# Shaping a nanobody against a VbhA domain-containing antitoxin

A tryptophan on one of the target's helices meets all three binding loops of the starting nanobody. The target is the antitoxin VbhA domain-containing protein of Corynebacterium auriscanis.

Target sequence: MLTDREVYRWLDGRIPASVDRTSALNDLDADEDEEAVMSLVAEAFEEGELSLEIVETLKREYPESGYPLESIEWYERQIIENSFEK

Starting nanobody: QVQLQESGGGLVQAGGSLRLSCAAAGRDADDYFIGWFRQAPGKEREFVGTMGPDPSFTYYADSVKGRFIISRDNAKNTVYLQMNSLKPEDTAVYYCAAALLPYIYASGYDYWGQGTQVTVSS

The predicted pose of the binder on its target:
């Protein structure tokens, strides 16, 4: 399993540079690496750049019940629901 | 823009209970996650719990899990924090806050109430 910092680097490489990293970088500077991951997830989701493929990887890296898995699962449900509203 | 106002704070004896209210106003207020945070004197602001829109995502900090219950009445645009088995270490100013996403960090919340004081005496 990857560390939170390693998950961040992986995610950063999959999300377009146009997604705002300001909050996530502030979190990294404070050594709050899990918060940084979830800040970038949130920004990617807001801009339509969070794919189900990314979500699947995040669930594998955060498999234990509670936070952040429950938030990741909430994002998953939103992505799926939005695809059905066509 | 969402406006939030806490109420229901006060003085209570240890082991007692208290219910806080967070009245929300503004467009689409029922689309927001409503989180509760608290800040004791000389300490950093601490996450207490959050509840999502209907149907709900609900998550609690370990320090309050099993003792505090968040509930939501969308008809009244109000979120409640039922605090049971209160301890002196629960003494703090309690804030409600609103975000569009399921954050547990204060930095993720866009709108904040002014706070209500809860004091738990031994």
């Amino acid at each position: 399993m990857l560390t939170d910092r390693e998950v961040y680097r992986w995610l950063d490489g999959r999300i377009p540079a146009s997604v705002d990293r300001t909050s996530a970088l502030n979190d990294l500077d404070a050594d709050e690496d899990e918060e940084a991951v979830m800040s970038l997830v949130a920004e990617a989701f807001e801009e339509g750049e969070l794919s189900l493929e990314i979500v699947e990887t995040l669930k594998r890296e955060y498999p234990e019940s509670g936070y952040p898995l429950e938030s990741i699962e909430w994002y998953e449900r939103q992505i799926i629901e939005n695809s059905f509203e066509k | 823009q969402v406006q939030l106002q806490e109420s229901g704070g006060g003085l209570v004896q240890a082991g007692g209970s208290l219910r806080l209210s967070c009245a929300a106003a503004g467009r689409d207020a029922d689309d927001y996650f409503i989180g509760w945070f608290r800040q004791a004197p000389g300490k950093e602001r601490e996450f207490v719990g959050t509840m999502g829109p209907d149907p709900s995502f609900t998550y609690y900090a370990d320090s309050v899990k099993g003792r505090f219950i968040i509930s939501r009445d969308n008809a009244k645009n109000t979120v409640y924090l039922q605090m049971n088995s209160l301890k002196p270490e629960d003494t703090a100013v309690y804030y409600c806050a609103a975000a569009l996403l399921p954050y547990i960090y204060a930095s993720g919340y866009d709108y904040w109430g002014q706070g209500t004081q809860v004091t738990v005496s031994s």

Residues are numbered sequentially along each chain, with no antibody scheme. Every structure and binding outcome here is computed, and none rests on experiment.

That tryptophan, W74, contacts the binder's F33 in CDR1, F57 in CDR2, and L101 and P102 in CDR3. Target M38, A42, F45, Y67 and Y75 offer further nonpolar surface among the acidic E34, E35, E46 and E70. Each variant is made from the running best, initially the starting nanobody, and compared with it.

## F57Y

Should F57Y be made, recognition of the target is predicted to deteriorate. The CDR2 phenylalanine lies against target E70, S71 and W74. An added hydroxyl may be hard to accommodate there, but the variant cannot be placed reliably enough to tell. F57 stays.

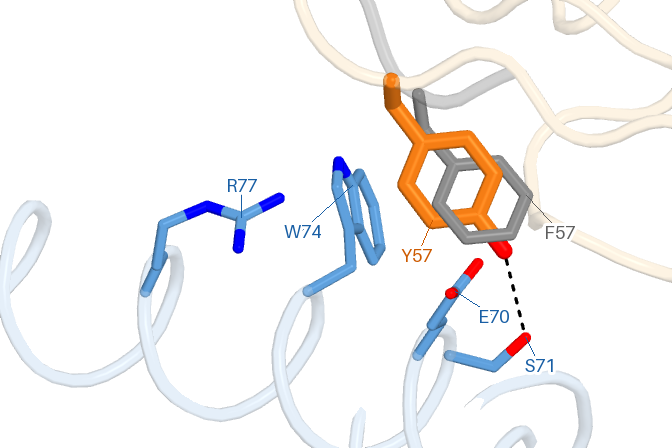
F57Y is shown with the old side chain in gray, the new one in orange, and target E70, S71, W74 and R77 in blue. Here and below, any dashes link polar atoms that lie close in one sampled model; a bond that most other predictions lack is treated as absent in the text.

## Y59M and L101V

Following Y59M and L101V, the nanobody is expected to bind more strongly. In CDR2, the flexible methionine keeps target Y67 and trades G66 for E70. In CDR3, valine retains target F45 and Y75 but gives up A42, E46 and W74, while binder P102 loses Y75. These contacts do not readily explain the gain, and neither mutation can be credited alone. Both enter the running best.

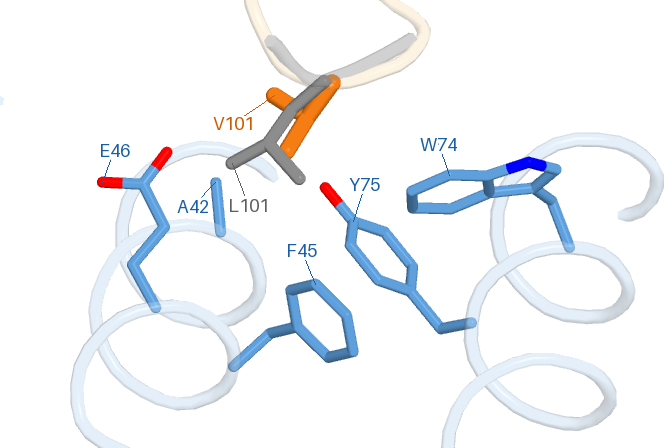
L101V is shown among target A42, F45, E46, W74 and Y75.

## M59Y and Y103P

For the binder carrying M59Y and Y103P, modelled association is strongly disfavored relative to the running best. Beforehand, M59 touches target Y67 and E70, and Y103 rests on target A42; afterward, no dependable arrangement emerges. Proline could distort CDR3, though the restored tyrosine may also contribute. Both are discarded.

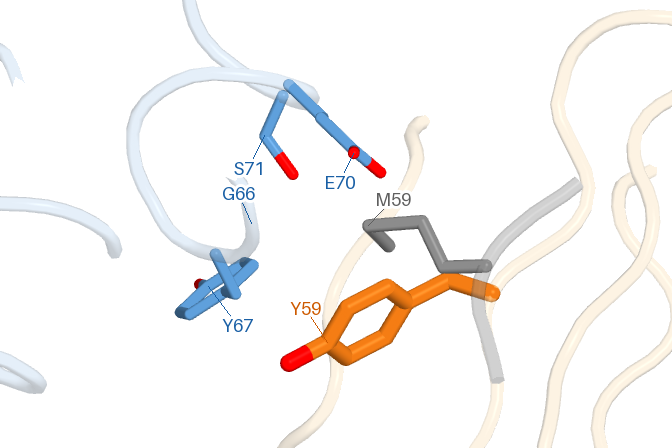
M59Y appears beside target G66, Y67, E70 and S71.

## F33I and L100S

The pair F33I and L100S is predicted to reduce affinity. Isoleucine only grazes target W74, against which the F33 ring packs. Serine turns a marginal CDR3 contact with target E46 into a hydrogen bond, but the binder's P102 backbone loses its bond to target S71. The new polar contact apparently fails to repay these losses, and the pair is dropped.

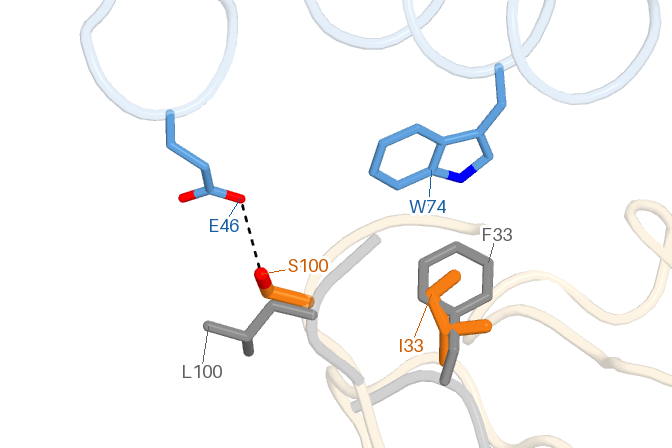
L100S and F33I are drawn with target E46 and W74.

## V101P and Y103S

With V101P and Y103S applied, computed binding is reduced. The mutations replace side chains that cover target F45, Y75 and A42, and the new contacts are uncertain. A constrained backbone or a smaller nonpolar surface could each be responsible. The running best is unchanged.

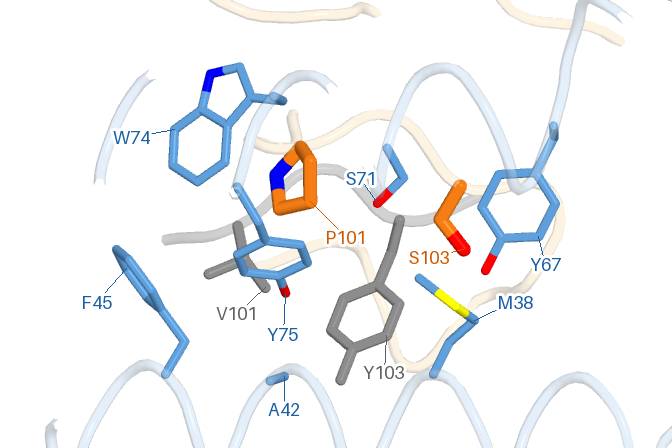
V101P and Y103S are shown with target M38, A42, F45, Y67, S71, W74 and Y75.

## F33H and P102L

Should F33H and P102L be made, predicted recognition deteriorates sharply. Both original residues contact target W74, and P102 also bonds through its backbone to target S71. The variant has no trustworthy binding geometry. Leucine may relax a loop shape that proline holds, while histidine brings a more polar ring to CDR1. Neither is kept.

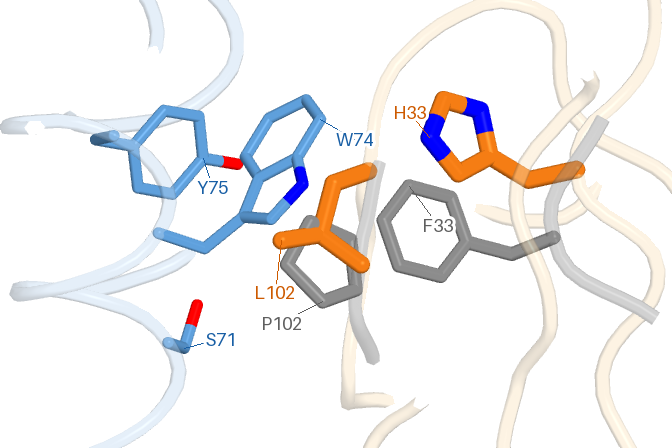
P102L and F33H appear with target S71, W74 and Y75.

## P102E and I104G

Following P102E and I104G, the nanobody is expected to bind far more weakly. P102 fits against target S71 and W74, and I104 against target Y67; where their replacements sit is unresolved. Glutamate brings negative charge toward an acidic site, and glycine removes a side chain and loosens the loop, so either could hurt. Both are set aside.

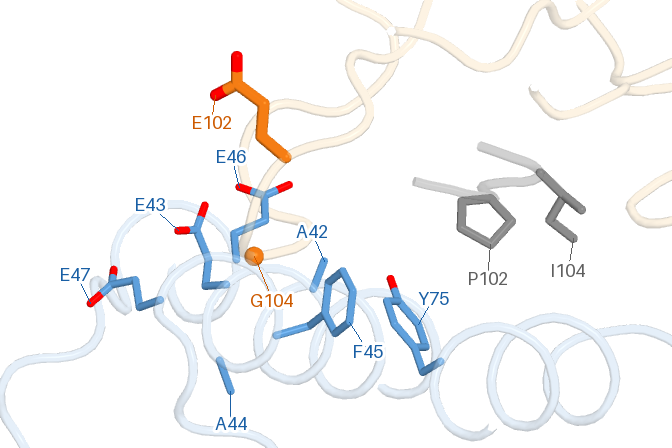
The P102E and I104G variant is laid onto the earlier design's pose, with target A42, E43, F45, E46, E47 and Y75 among the residues drawn.

## Y105F

For the binder carrying Y105F, modelled association is about on par with the running best. Removing the hydroxyl from this CDR3 ring ends its hydrogen bond to target E34, and binder S107 loses its bond to E35. The ring still touches target E35 and Y67 and adds M38, suggesting that packing can stand in for those bonds. Y105 remains.

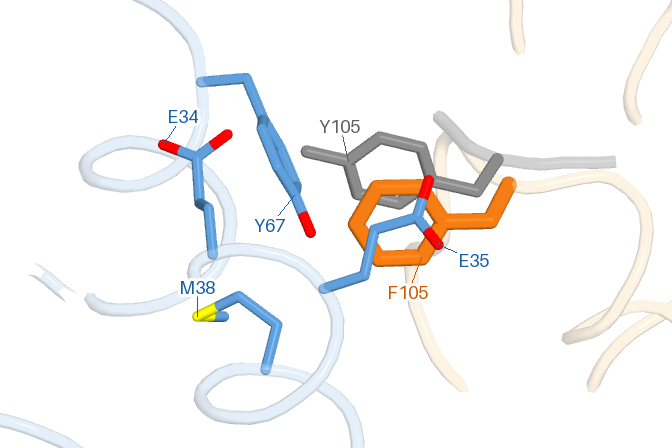
Y105F is shown with target E34, E35, M38 and Y67.

## V101F and Y103F

Together, V101F and Y103F are predicted to enhance affinity greatly. F101 keeps target F45 and Y75 and extends to A42 and E46. F103 holds target A42 and adds M38 and S39, while binder P102 regains Y75. The phenyl rings plausibly cover this largely nonpolar helical surface more completely, although their separate shares are unknown. Both are carried forward.

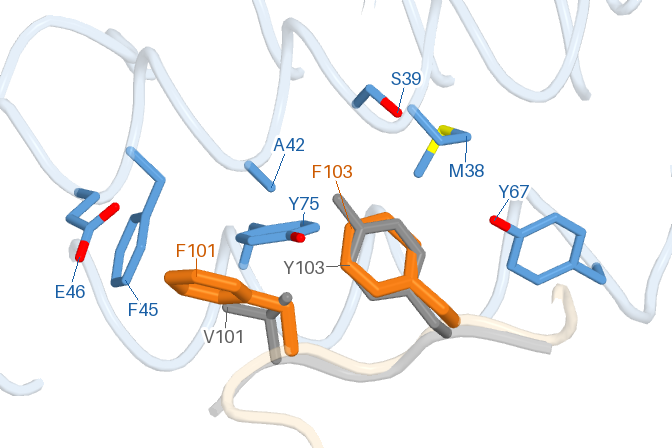
V101F and Y103F are drawn with target M38, S39, A42, F45, E46, Y67 and Y75.

## T58E and Y105L

With T58E and Y105L applied, computed binding is greatly reduced. CDR2 position 58 only brushes target E70 either way, but glutamate puts like charges near each other. L105 touches target E32 and E35, giving up the tyrosine's bond to E34 and contact with Y67. Binder F57 gains target S71 as M59 loses E70. Repulsion and the missing ring are both plausible causes, and neither mutation is retained.

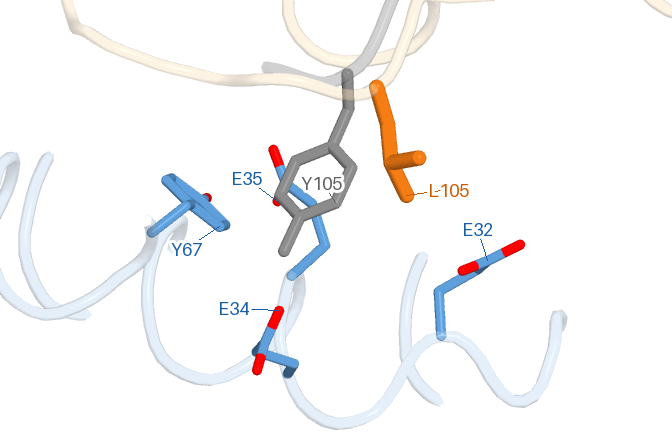
Y105L appears with target E32, E34, E35 and Y67.

## F57L

Should F57L be made, recognition is expected to deteriorate severely. F57 lies against target E70 and W74, whereas the leucine variant yields no reliable placement. Since tyrosine also fares worse, this position seems to prefer a flat aromatic ring without a polar tip. F57 stays.

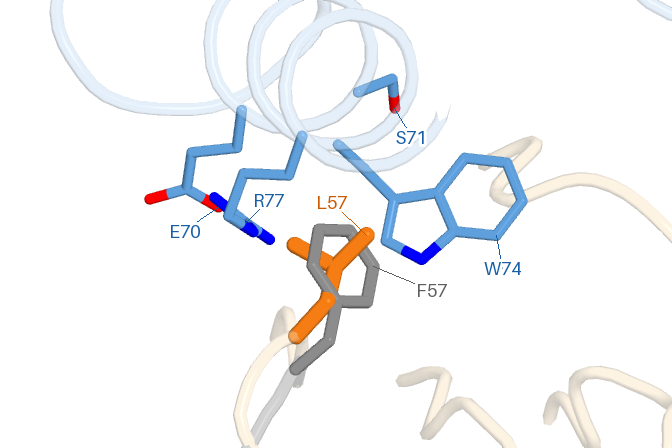
F57L is shown beside target E70, S71, W74 and R77.

## F101L and Y105S

Following F101L and Y105S, predicted binding is far weaker. Leucine keeps target A42, F45 and E46 but exchanges Y75 for W74. Serine scarcely reaches target E35 and gives up E34 and Y67, and binder F103 loses M38. The loss of aromatic surface at either position is a likely cause. Both are discarded.

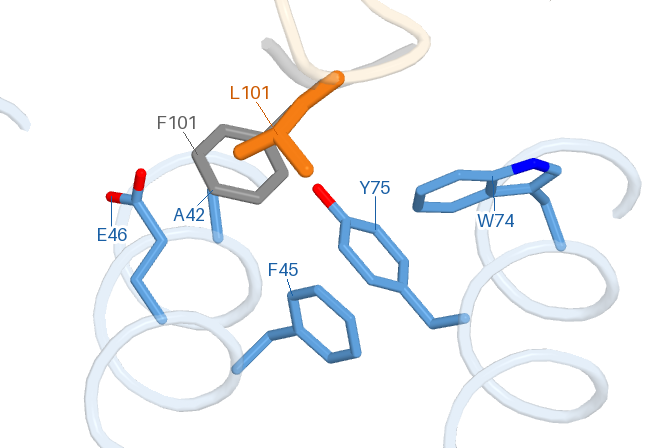
F101L is drawn among target A42, F45, E46, W74 and Y75.

## I104W

For the binder carrying I104W, modelled association is strongly favored over the running best. Isoleucine contacts only target Y67, while the broad indole spans E34, M38, Y67 and P68, bridging a helix and a loop.

The neighbors adjust as well. Binder F47, in the framework, now meets target Y67. Binder Y105 leaves E34 and Y67 to lie against M38 and bond to the backbone of S39, while F103 loses M38. The gain belongs to this single mutation, probably because it fills space that isoleucine leaves open. W104 joins the running best.

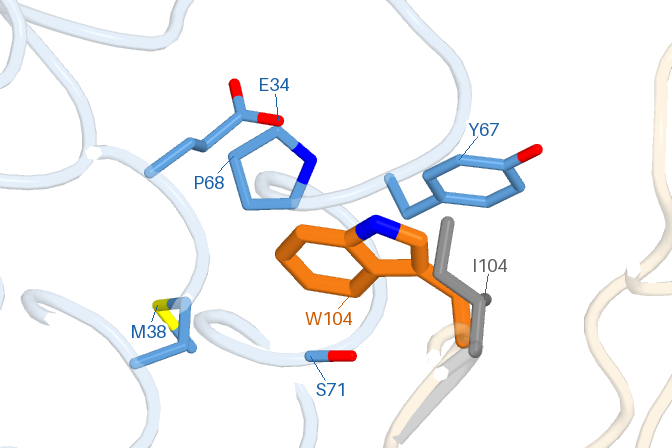
I104W is shown with target E34, M38, Y67, P68 and S71.

## M59Y and L100K

The pair M59Y and L100K is predicted to reduce affinity greatly. Position 100 makes no lasting target contact as either residue. Y59 keeps target E70 but loses Y67, as does binder F47. W104 leaves target E34 and M38 and picks up G66, while Y105 returns to Y67. The bulkier residue at 59 may disturb the packing around this target loop. The pair is dropped.

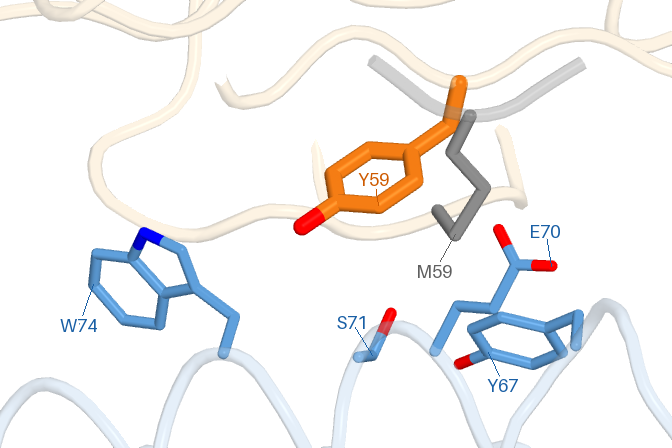
M59Y appears with target Y67, E70, S71 and W74.

## M59Y and W104I

With M59Y and W104I applied, computed binding falls steeply. Y59 adds target G66 and a hydrogen bond to the Y67 backbone, but I104 retains only Y67 from the tryptophan's footprint. Binder F47 loses Y67, and Y105 exchanges M38 and a bond to the E35 backbone for a bond to E34. F103 gains target M38 and S39. The new contacts apparently cannot replace those organized around the indole, so the running best stands.

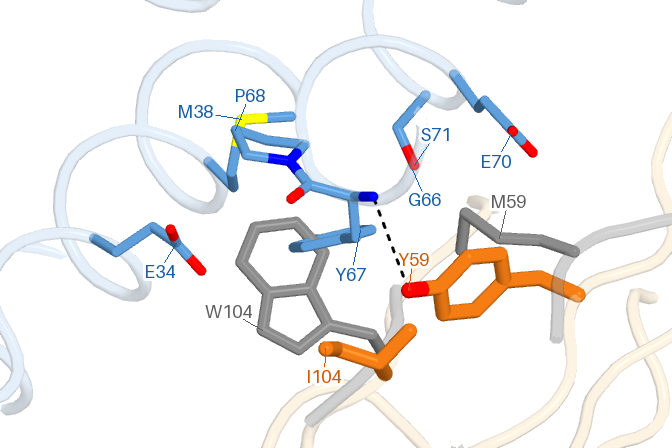
M59Y and W104I are drawn with target E34, M38, G66, Y67, P68, E70 and S71.

## L100K

Should L100K be made alone, predicted recognition continues essentially unaltered. Leucine has no persistent target contact, whereas lysine forms a salt bridge with target E46. Such a bridge may yield little because both charges are already well solvated by water. This result also suggests that the earlier loss with M59Y and L100K comes from the tyrosine, alone or in combination. L100 remains.

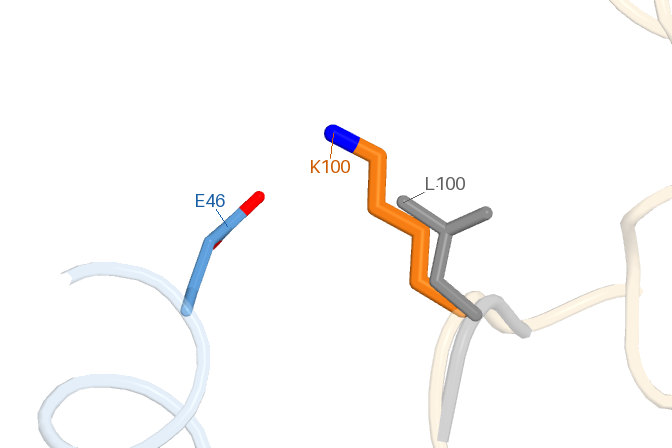
L100K is shown with target E46.

## M59L and F101W

Following M59L and F101W, the nanobody is expected to bind more weakly. Leucine keeps target Y67 and E70 and adds G66. Tryptophan touches the same target residues as F101 now does: A42, F45, E46, W74 and Y75. The contacts alone do not explain the decline, though a branched chain or a larger ring might fit less comfortably. Neither is kept.

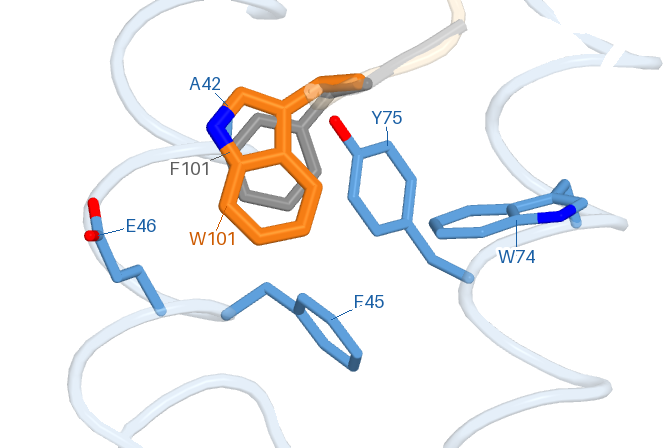
F101W appears among target A42, F45, E46, W74 and Y75.

## The final design

The best design overall is the I104W variant, which differs from the start by Y59M, L101F, Y103F and I104W. It is predicted to bind far better than the starting nanobody, and its interface is modelled with confidence.

Final sequence: QVQLQESGGGLVQAGGSLRLSCAAAGRDADDYFIGWFRQAPGKEREFVGTMGPDPSFTMYADSVKGRFIISRDNAKNTVYLQMNSLKPEDTAVYYCAAALFPFWYASGYDYWGQGTQVTVSS

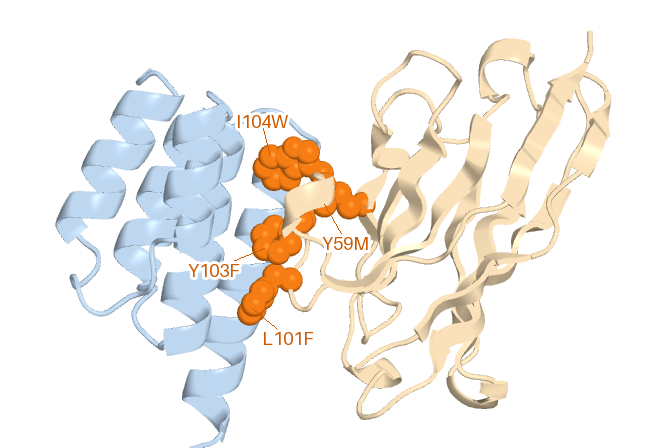
The whole final complex shows the target in pale blue and the binder in pale orange, with side chains that differ from the start as orange spheres.

## What this target wants from a binder

The predictions favor an aromatic CDR3 built around a proline. Binder F101 covers target A42, F45, E46, W74 and Y75, with F103 beside it on A42; these phenylalanines are supported as a pair. P102 lies against target S71, W74 and Y75 and bonds to S71 through its backbone. The clearest single gain is tryptophan at 104, reaching from target E34 and M38 to Y67 and P68. Position 105 appears to need a ring. Its hydroxyl is dispensable alongside I104, but that exchange is untested alongside W104, where Y105 bonds to target E35 and S39.

Outside CDR3, the predictions favor phenylalanine at 57 against target E70 and W74, over both tyrosine and leucine. Paired mutations more tentatively support F33 against W74 and a flexible methionine at 59, which shares target Y67 with framework F47.

The predictions disfavor variants that remove these rings, replace P102, put proline at 101 or 103, restore tyrosine at 59, or bring glutamate toward this acidic surface, although most such changes are tested only in pairs. A salt bridge from position 100 offers no clear advantage. Across these variants, well-fitted aromatic packing does more for predicted affinity than added polar contacts.